# A minibinder against an archaeal 5-formyltetrahydrofolate cyclo-ligase

The binder covers the N-terminus and two helices of an archaeal 5-formyltetrahydrofolate cyclo-ligase, a surface of hydrophobic side chains edged with charges. All structures and outcomes here are a model's predictions, not laboratory measurements.

Target: MDIKDYERKVLEMCRDFKTIFIYISKDDEVETRNIIKYLMFSGKRVVVPLSNIEKNEIELSEIGEFELLQKGAYGIDEPKKRIAVTKEDIEIFFVPGRMFDEKGNRKGRGKGYFDRFLEKIKGKKRIVGLCYRHQLMNKLETNEWDIPVDEIILAD

Starting binder: MKERKILLIRGNKVVFVRVDSDGNIIEMEPQNSDITEEELKELEKEVVELLKNKKFRRLIYIFER

Computed backbone of the complex, before any changes:
């Protein structure tokens, strides 16, 4: 499958990093499955979010098994084996959003899972949003607790 | 000695490369169905040249074209 320009840009940004956080795409999110496959092949530690619905929070897990790359992209709920990882180990964060604006503000699915997660790392770690052009708005209404990304990569 | 895994990207094409500890190419696995034998041979020559450079340590290598 041909690599897309945004996928190549993400790989370029990760070239010298060892541990990368990236979401597993679903619904209308920018597709990440090939990026994950390529990062894992190259020996990077790939960390993905796990939703804890009972606690309304995101937990971290490293993907340690090649089988995750083989399971079909739309049905990946979580790694089979949870490998403990701290936020401090992660060198760069790629995050989703339903909408972004040019200032890096983002709007998710309304539960605030990513905003609570990002609050602990904003200003300390590099946070990159992946965005299709139709998800890029002129201006988003934001609240005090909304956490913007540091930069946006357009996927089209 | 462990194998090195190198991700090669040229334009829109991706090749998985495995190299032994002596710098020999064990495998070049195209990820695109339309990569030709000529393209693979050209990429192989470039990988051999990169591996002769004793300072080459990258795991992701992206050609400009």
């Amino acid at each position: 499958m041909d690599i897309k320009d945004y996928e190549r840009k993400v790989l370029e940004m990760c070239r010298d990093f060892k541990t990368i956080f990236i979401y597993i795409s679903k619904d209308d999110e920018v597709e990440t499955r090939n990026i994950i496959k390529y990062l894992m092949f190259s020996g990077k530690r790939v960390v993905v979010p796990l939703s804890n619905i009972e606690k309304n929070e995101i937990e971290l897990s490293e993907i340690g098994e090649f089988e995750l790359l083989q399971k079909g992209a739309y049905g990946i709920d979580e790694p089979k084996k949870r490998i403990a990882v701290t936020k401090e180990d992660i060198e760069i964060f790629f995050v989703p959003g339903r909408m972004f604006d040019e200032k890096g503000n983002r709007k998710g699915r309304g539960k605030g899972y990513f905003d609570r997660f990002l609050e602990k790392i904003k200003g300390k770690k590099r946070i990159v949003g992946l965005c299709y052009r139709h998800q890029l708005m002129n201006k988003l209404e934001t609240n005090e607790w909304d956490i913007p990304v540091d930069e946006i990569i357009l996927a089209d | 000695m462990k194998e090195r895994k190198i991700l090669l990207i040229r334009g829109n094409k991706v090749v998985f490369v495995r190299v032994d500890s002596d710098g020999n190419i064990i495998e070049m696995e195209p990820q695109n169905s339309d990569i030709t034998e000529e393209e693979l041979k050209e990429l192989e020559k470039e990988v051999v040249e990169l591996l002769k450079n004793k300072k080459f340590r990258r795991l992701i290598y992206i050609f400009e074209r």

Each round alters the working design, the best up to that point, and is compared with it. Replaced residues belong to the binder and their contact partners to the target.

## The binder's sheet and flanking loops

Round 1 combines Phe16Val + Leu59Asp + Ile60Gln. Phe16 lies against target Lys37, Tyr38 and Phe41, Leu59 against Ser42, and Ile60 against Arg15, Ser42 and Lys44. The variant ranks worse and cannot be placed reliably. Shrinking one hydrophobic side chain and making two others polar may weaken packing.

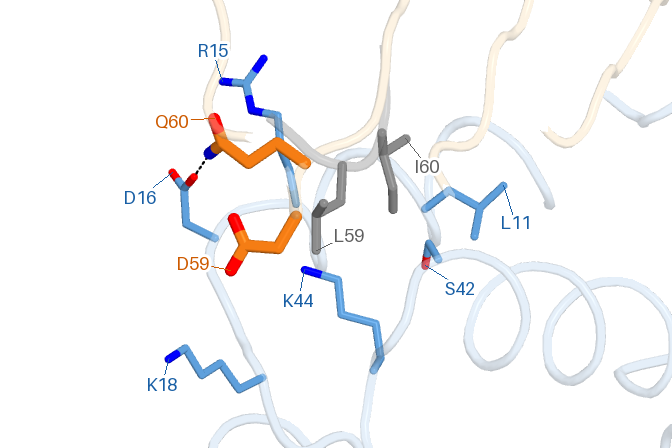
Ile60Gln and Leu59Asp near target Arg15, Ser42 and Lys44, with old side chains gray, new ones orange and target residues blue. Each close-up shows one of several predicted models, with close polar atoms joined by dashes; the text follows the consensus of the predictions, so the two can differ.

Round 2 tests Asn12Phe + Phe16Tyr + Asp34Glu. Asn12 hydrogen-bonds to target Asp2 and Ile3, Phe16 meets the Tyr38 helix, and Asp34 sits near the similarly charged Asp2. This design is predicted to bind far worse, with no dependable placement. Losing the polar Asn12 side chain is one possible cause.

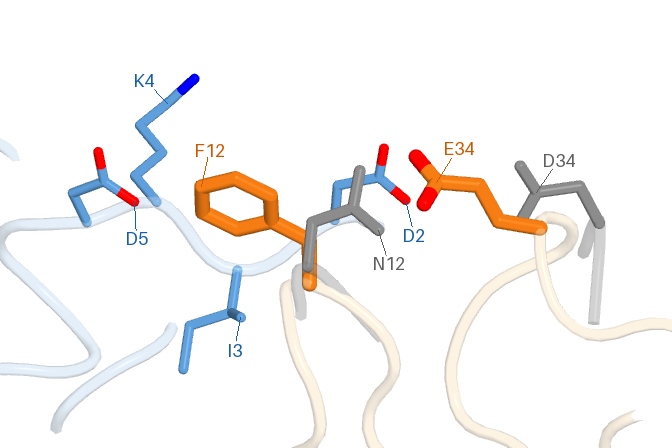
Asn12Phe and Asp34Glu, overlaid on the earlier pose, near target Asp2 and Ile3.

Round 3 makes Leu59Gly, removing a side chain that rests on target Ser42. It ranks better and becomes the working design. Gly59 only grazes Ser42, and binder Ile62 loses Arg8. Removing bulk may let the strand settle against the helix end.

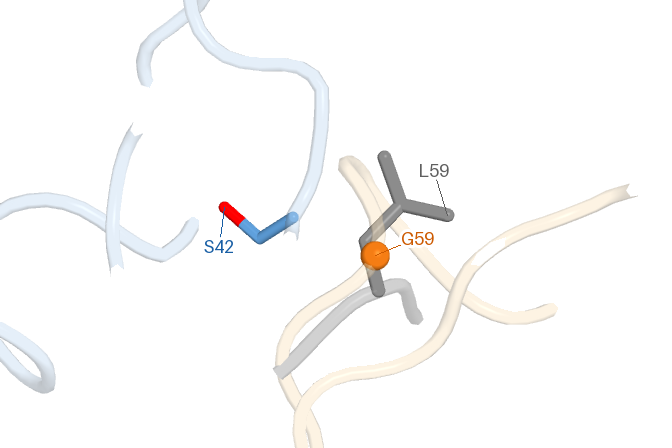
Leu59Gly beside target Ser42.

Round 4 introduces Gln31Met + Asn32Glu + Ile60Val. Gln31 and Asn32 hydrogen-bond to target Met1, and respectively to Lys37 and Asp2, while Ile60 lies by Arg15 and Lys44. The variant underperforms badly in silico, and its position is uncertain. Glu32 could repel Asp2, though its effect is not isolated.

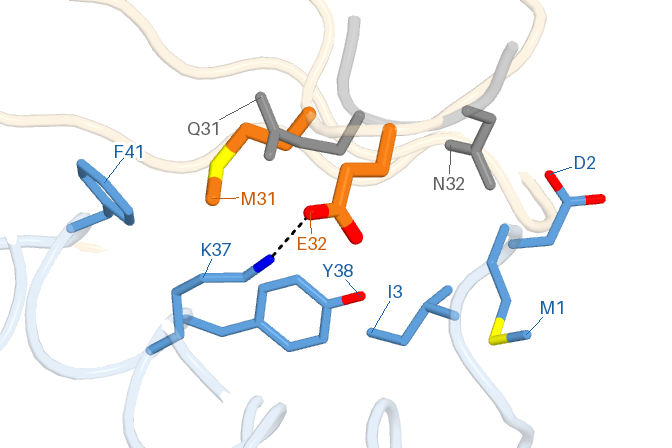
Asn32Glu and Gln31Met near target Met1, Asp2 and Lys37.

Round 5 pairs Leu7Arg + Arg58Asn. Leu7 nestles among target Leu11, Tyr38 and Phe41; Arg58 touches Asp16 and bonds through its backbone to Lys44. The pair is much less likely to bind, by the model, which finds no convincing arrangement. Burying a charge in that hydrophobic patch is probably costly.

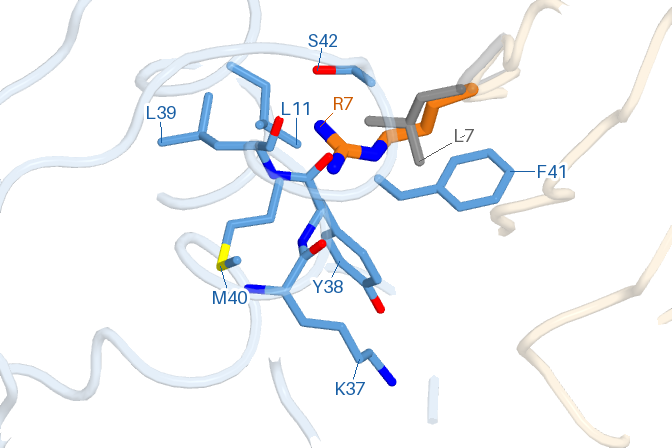
Leu7Arg, overlaid on the earlier pose, among target Leu11, Tyr38 and Phe41.

Round 6 revisits those contacts with Leu7Met + Arg57Lys + Arg58His; Arg57 has no lasting partner. The result ranks worse. Met7 keeps target Leu11 and Tyr38 but misses Phe41, Lys57 stays unengaged, and His58 brushes Ser42. Binder Val14 and Ile60 also lose contacts, suggesting a generally looser fit.

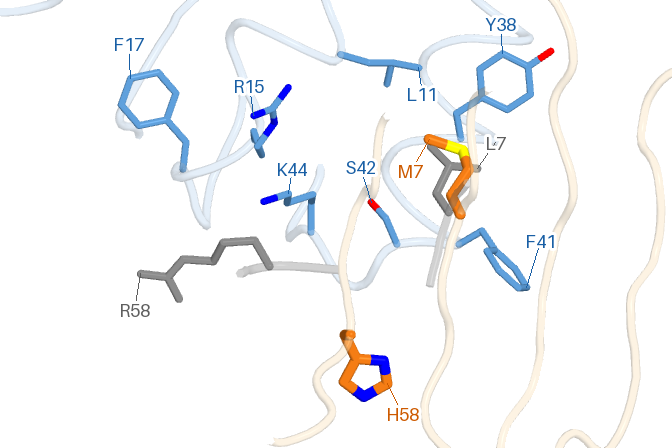
Leu7Met and Arg58His near target Leu11, Tyr38, Phe41 and Ser42.

Round 7 applies Phe16Leu + Asn32Ser + Arg58Ser, at residues touching the target's Tyr38 helix, Met1 and Asp2, and Asp16 and Lys44, respectively. It is expected to be a stronger binder, and all three are carried forward. Leu16 retains Tyr38 and Phe41, Ser32 bonds to Asp2, and Ser58 skims Ser42. Binder Ile9 gains Arg8 and Asn12 engages Ile3 more fully, although Leu7 loses Phe41. The binder may sit more favorably, but no single replacement can be credited.

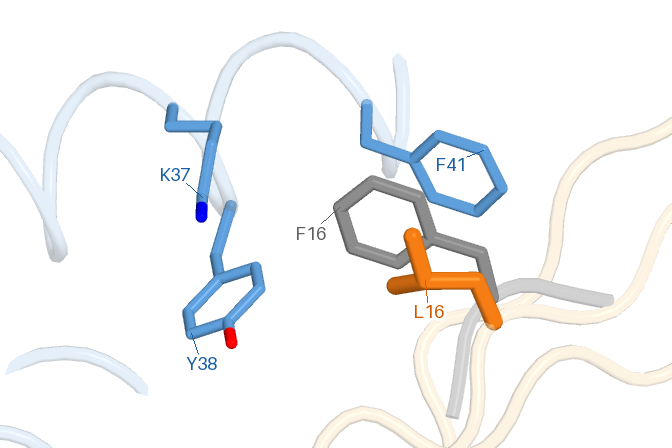
Phe16Leu beside target Lys37, Tyr38 and Phe41.

Round 8 tries Gly11Ala + Leu16Phe + Ile60Leu. Gly11 lightly touches target Arg8, Leu16 meets Tyr38 and Phe41, and Ile60 spans Leu11, Arg15, Ser42 and Lys44. The design is predicted to bind worse. Ala11's backbone bonds to Arg8 and Phe16 regains Lys37, but Leu60 keeps only Leu11, which binder Leu7 and Ile9 both lose. Poorer packing around Leu11 may outweigh the gains.

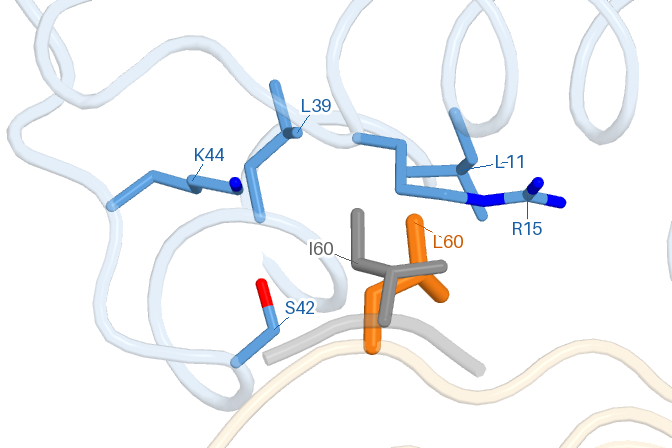
Ile60Leu near target Leu11, Arg15, Ser42 and Lys44.

## Around target Tyr38 and Phe41

Round 9 makes Gln31Tyr, where glutamine pairs backbones with target Met1 and leans on Tyr38. It ranks far worse. Tyr31 keeps both contacts, while binder Leu7 loses Leu11, Ile9 loses Arg8, and Asn12 shifts from Ile3 toward Asp2. The ring may displace the binder, though the contacts hardly explain so large a drop.

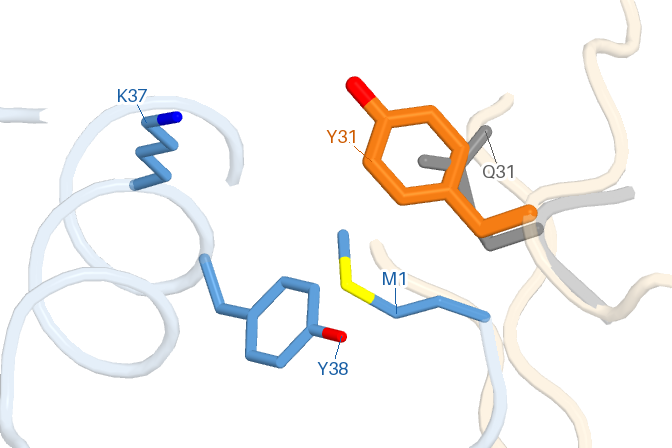
Gln31Tyr near target Met1, Lys37 and Tyr38.

Round 10 combines Leu16Val + Gly59Thr. Leu16 covers target Tyr38 and Phe41, and Gly59 by now forms a backbone hydrogen bond with Ser42. A much weaker binder is expected. Val16 reaches only Phe41, binder Arg18 loses Phe41, and Thr59 gives up the backbone bond. A branched side chain at 59 plausibly obstructs close approach.

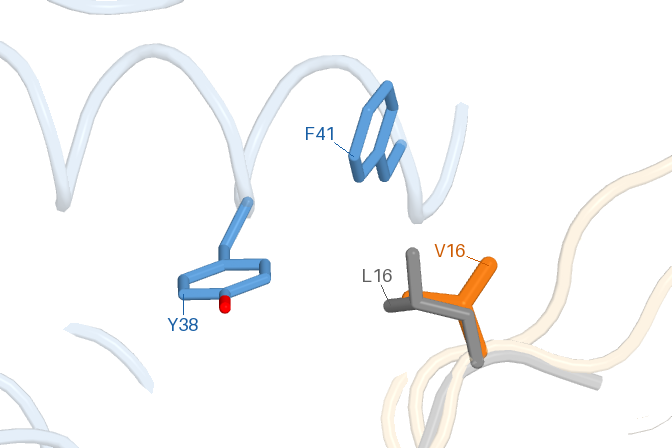
Leu16Val beside target Tyr38 and Phe41.

## Along the helix bearing target Arg8 and Glu12

Round 11 introduces Ile62Pro at a strand position touching target Glu12. The variant underperforms in silico. Pro62 contacts Glu12 and Arg15, while binder Ile60 loses Arg15. Proline, which lacks a backbone NH, may distort this strand.

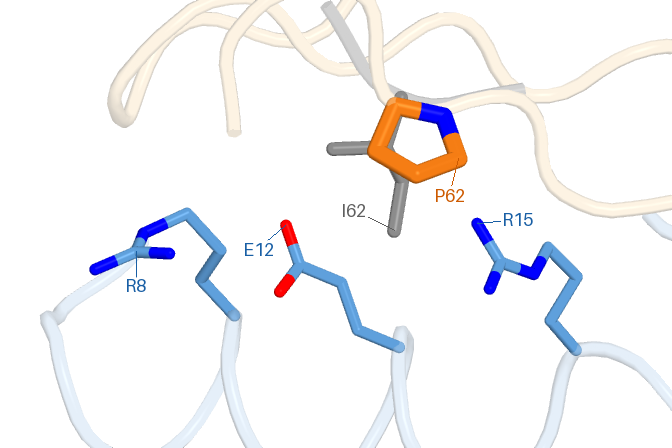
Ile62Pro near target Arg8, Glu12 and Arg15.

Round 12 tests Leu16Pro + Ile62Leu + Phe63Tyr. Leu16 meets target Tyr38 and Phe41, Ile62 meets Glu12, and Phe63 has no persistent partner. The variant ranks about the same and is not adopted. Leu62 adds Arg8 and Arg15, and Tyr63's backbone bonds to Arg8, but Pro16 loses Tyr38 and binder Leu7 loses Leu11. Gains and losses may cancel.

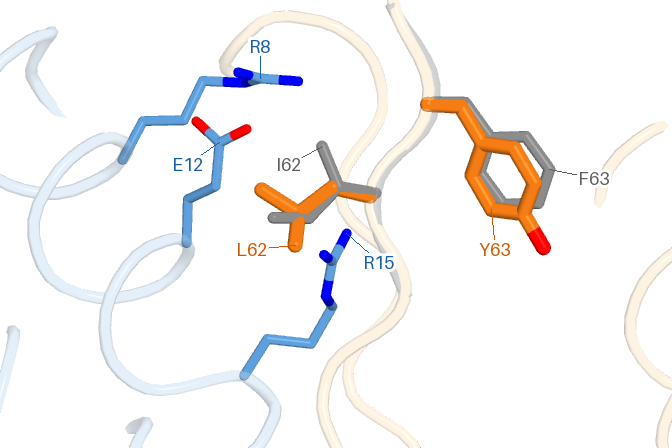
Ile62Leu and Phe63Tyr near target Arg8, Glu12 and Arg15.

Round 13 pairs Lys13His + Glu64Asp. Lys13 grazes target Asp2, and Glu64 forms a salt bridge with Arg8 while lying near Glu12. The pair is less likely to bind, by the model. Neither new residue holds a contact, and binder Ile9 and Asn12 loosen around Ile3 and Asp5. Aspartate may be too short to reach Arg8.

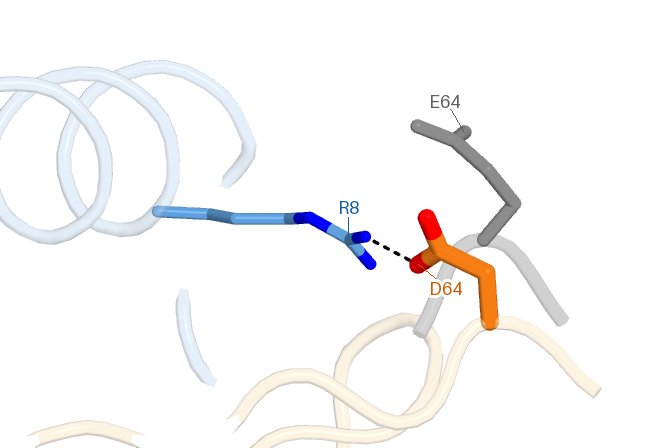
Glu64Asp near target Arg8.

## The patch at target Phe41 and the N-terminus

Round 14 applies Lys5Leu + Gly11Glu + Gly59His. Lys5 rests on target Phe41, Gly11 skirts Arg8, and Gly59 bonds to Ser42. The design ranks far worse and has no trustworthy pose. Side chains at the two glycine positions could crowd the interface or strain the backbone, and Leu5 may contribute.

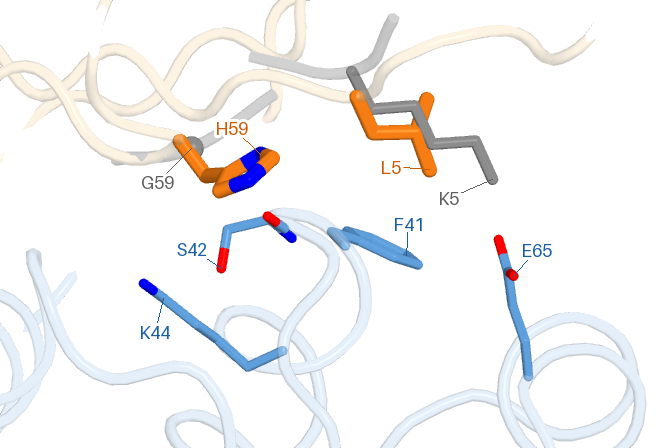
Lys5Leu and Gly59His near target Phe41, Ser42 and Lys44.

Round 15 makes Lys5His + Arg65Pro. Lys5 touches target Phe41, whereas Arg65 has no regular contact. The variant outperforms the working design in silico and replaces it. His5 lies against Phe41 and hydrogen-bonds to its backbone, and binder Leu7 regains Phe41. Pro65 remains unengaged, so histidine is the likelier, though unproven, source of the gain.

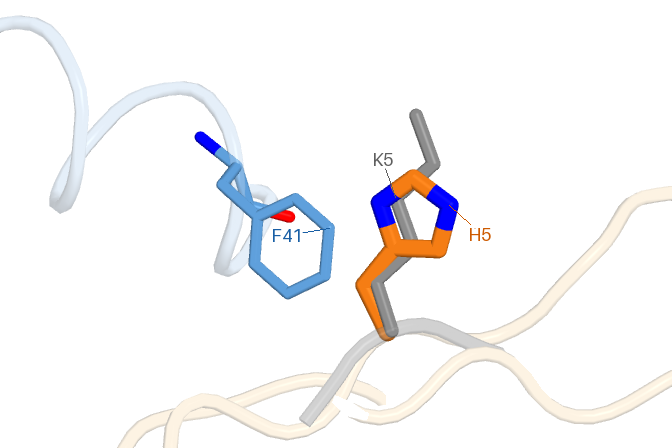
Lys5His beside target Phe41.

Round 16 tests His5Leu alone, replacing that ring and its bond to target Phe41. The design is predicted to bind far worse. Leu5 still touches Phe41, but the hydrogen bond disappears, as does binder Leu7's contact with Phe41. Hydrophobic contact alone appears insufficient here.

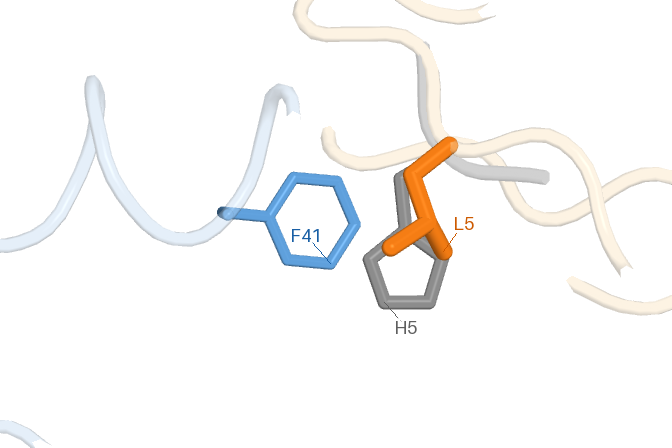
His5Leu beside target Phe41.

Round 17 makes Ser32Ala, removing a hydroxyl bonded to target Asp2. The ranking is essentially unchanged, and serine stays. Ala32 only brushes Met1 and Asp2, suggesting that this hydrogen bond contributes little.

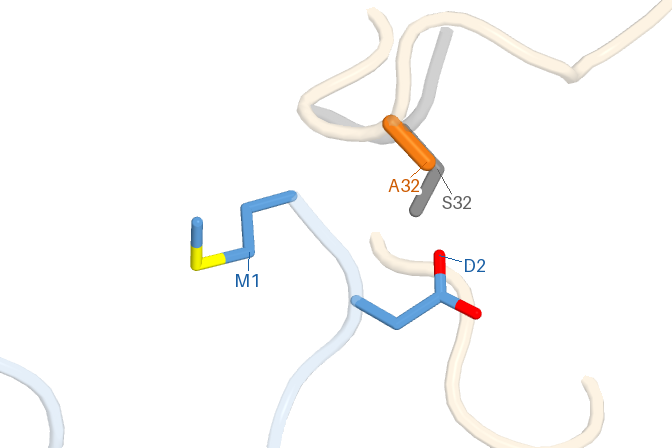
Ser32Ala near target Met1 and Asp2.

## What the target wants

The best design comes from round 15 and carries Lys5His + Phe16Leu + Asn32Ser + Arg58Ser + Leu59Gly + Arg65Pro. It ranks far better than the start, and its interface is predicted with confidence.

Final binder: MKERHILLIRGNKVVLVRVDSDGNIIEMEPQSSDITEEELKELEKEVVELLKNKKFRSGIYIFEP

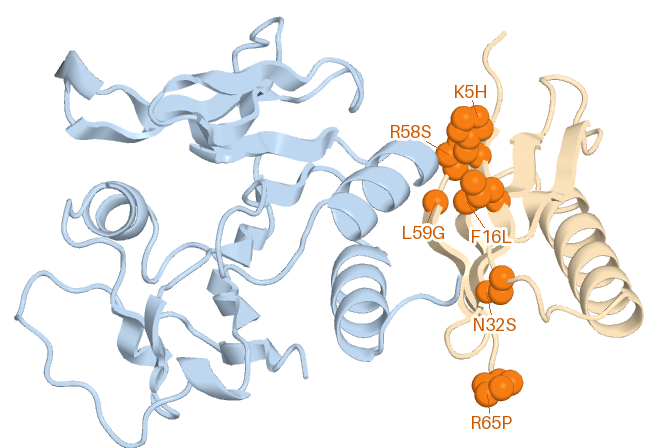
The final complex, with the target pale blue, the binder pale orange and side chains that differ from the start as orange spheres.

The predictions favor a hydrophobic face, formed by binder Leu7, Ile9, Val14, Leu16 and Ile60, over target Ile3, Leu11, Tyr38 and Phe41. At its edges they favor histidine at 5, which both touches and hydrogen-bonds to Phe41, and glycine at 59, whose backbone pairs with Ser42. Binder Asn12 and Gln31 hold the target's N-terminal segment through hydrogen bonds, and Glu64 can reach Arg8. Position 32 accepts serine or alanine.

Single replacements argue against leucine at 5 or 59, tyrosine at 31 and proline at 62. With less certainty, since they come from combined replacements, the predictions also disfavor a charge at 7, an acid at 32 beside target Asp2, a shorter acid at 64, and giving up Gly11, Asn12 or Ile60.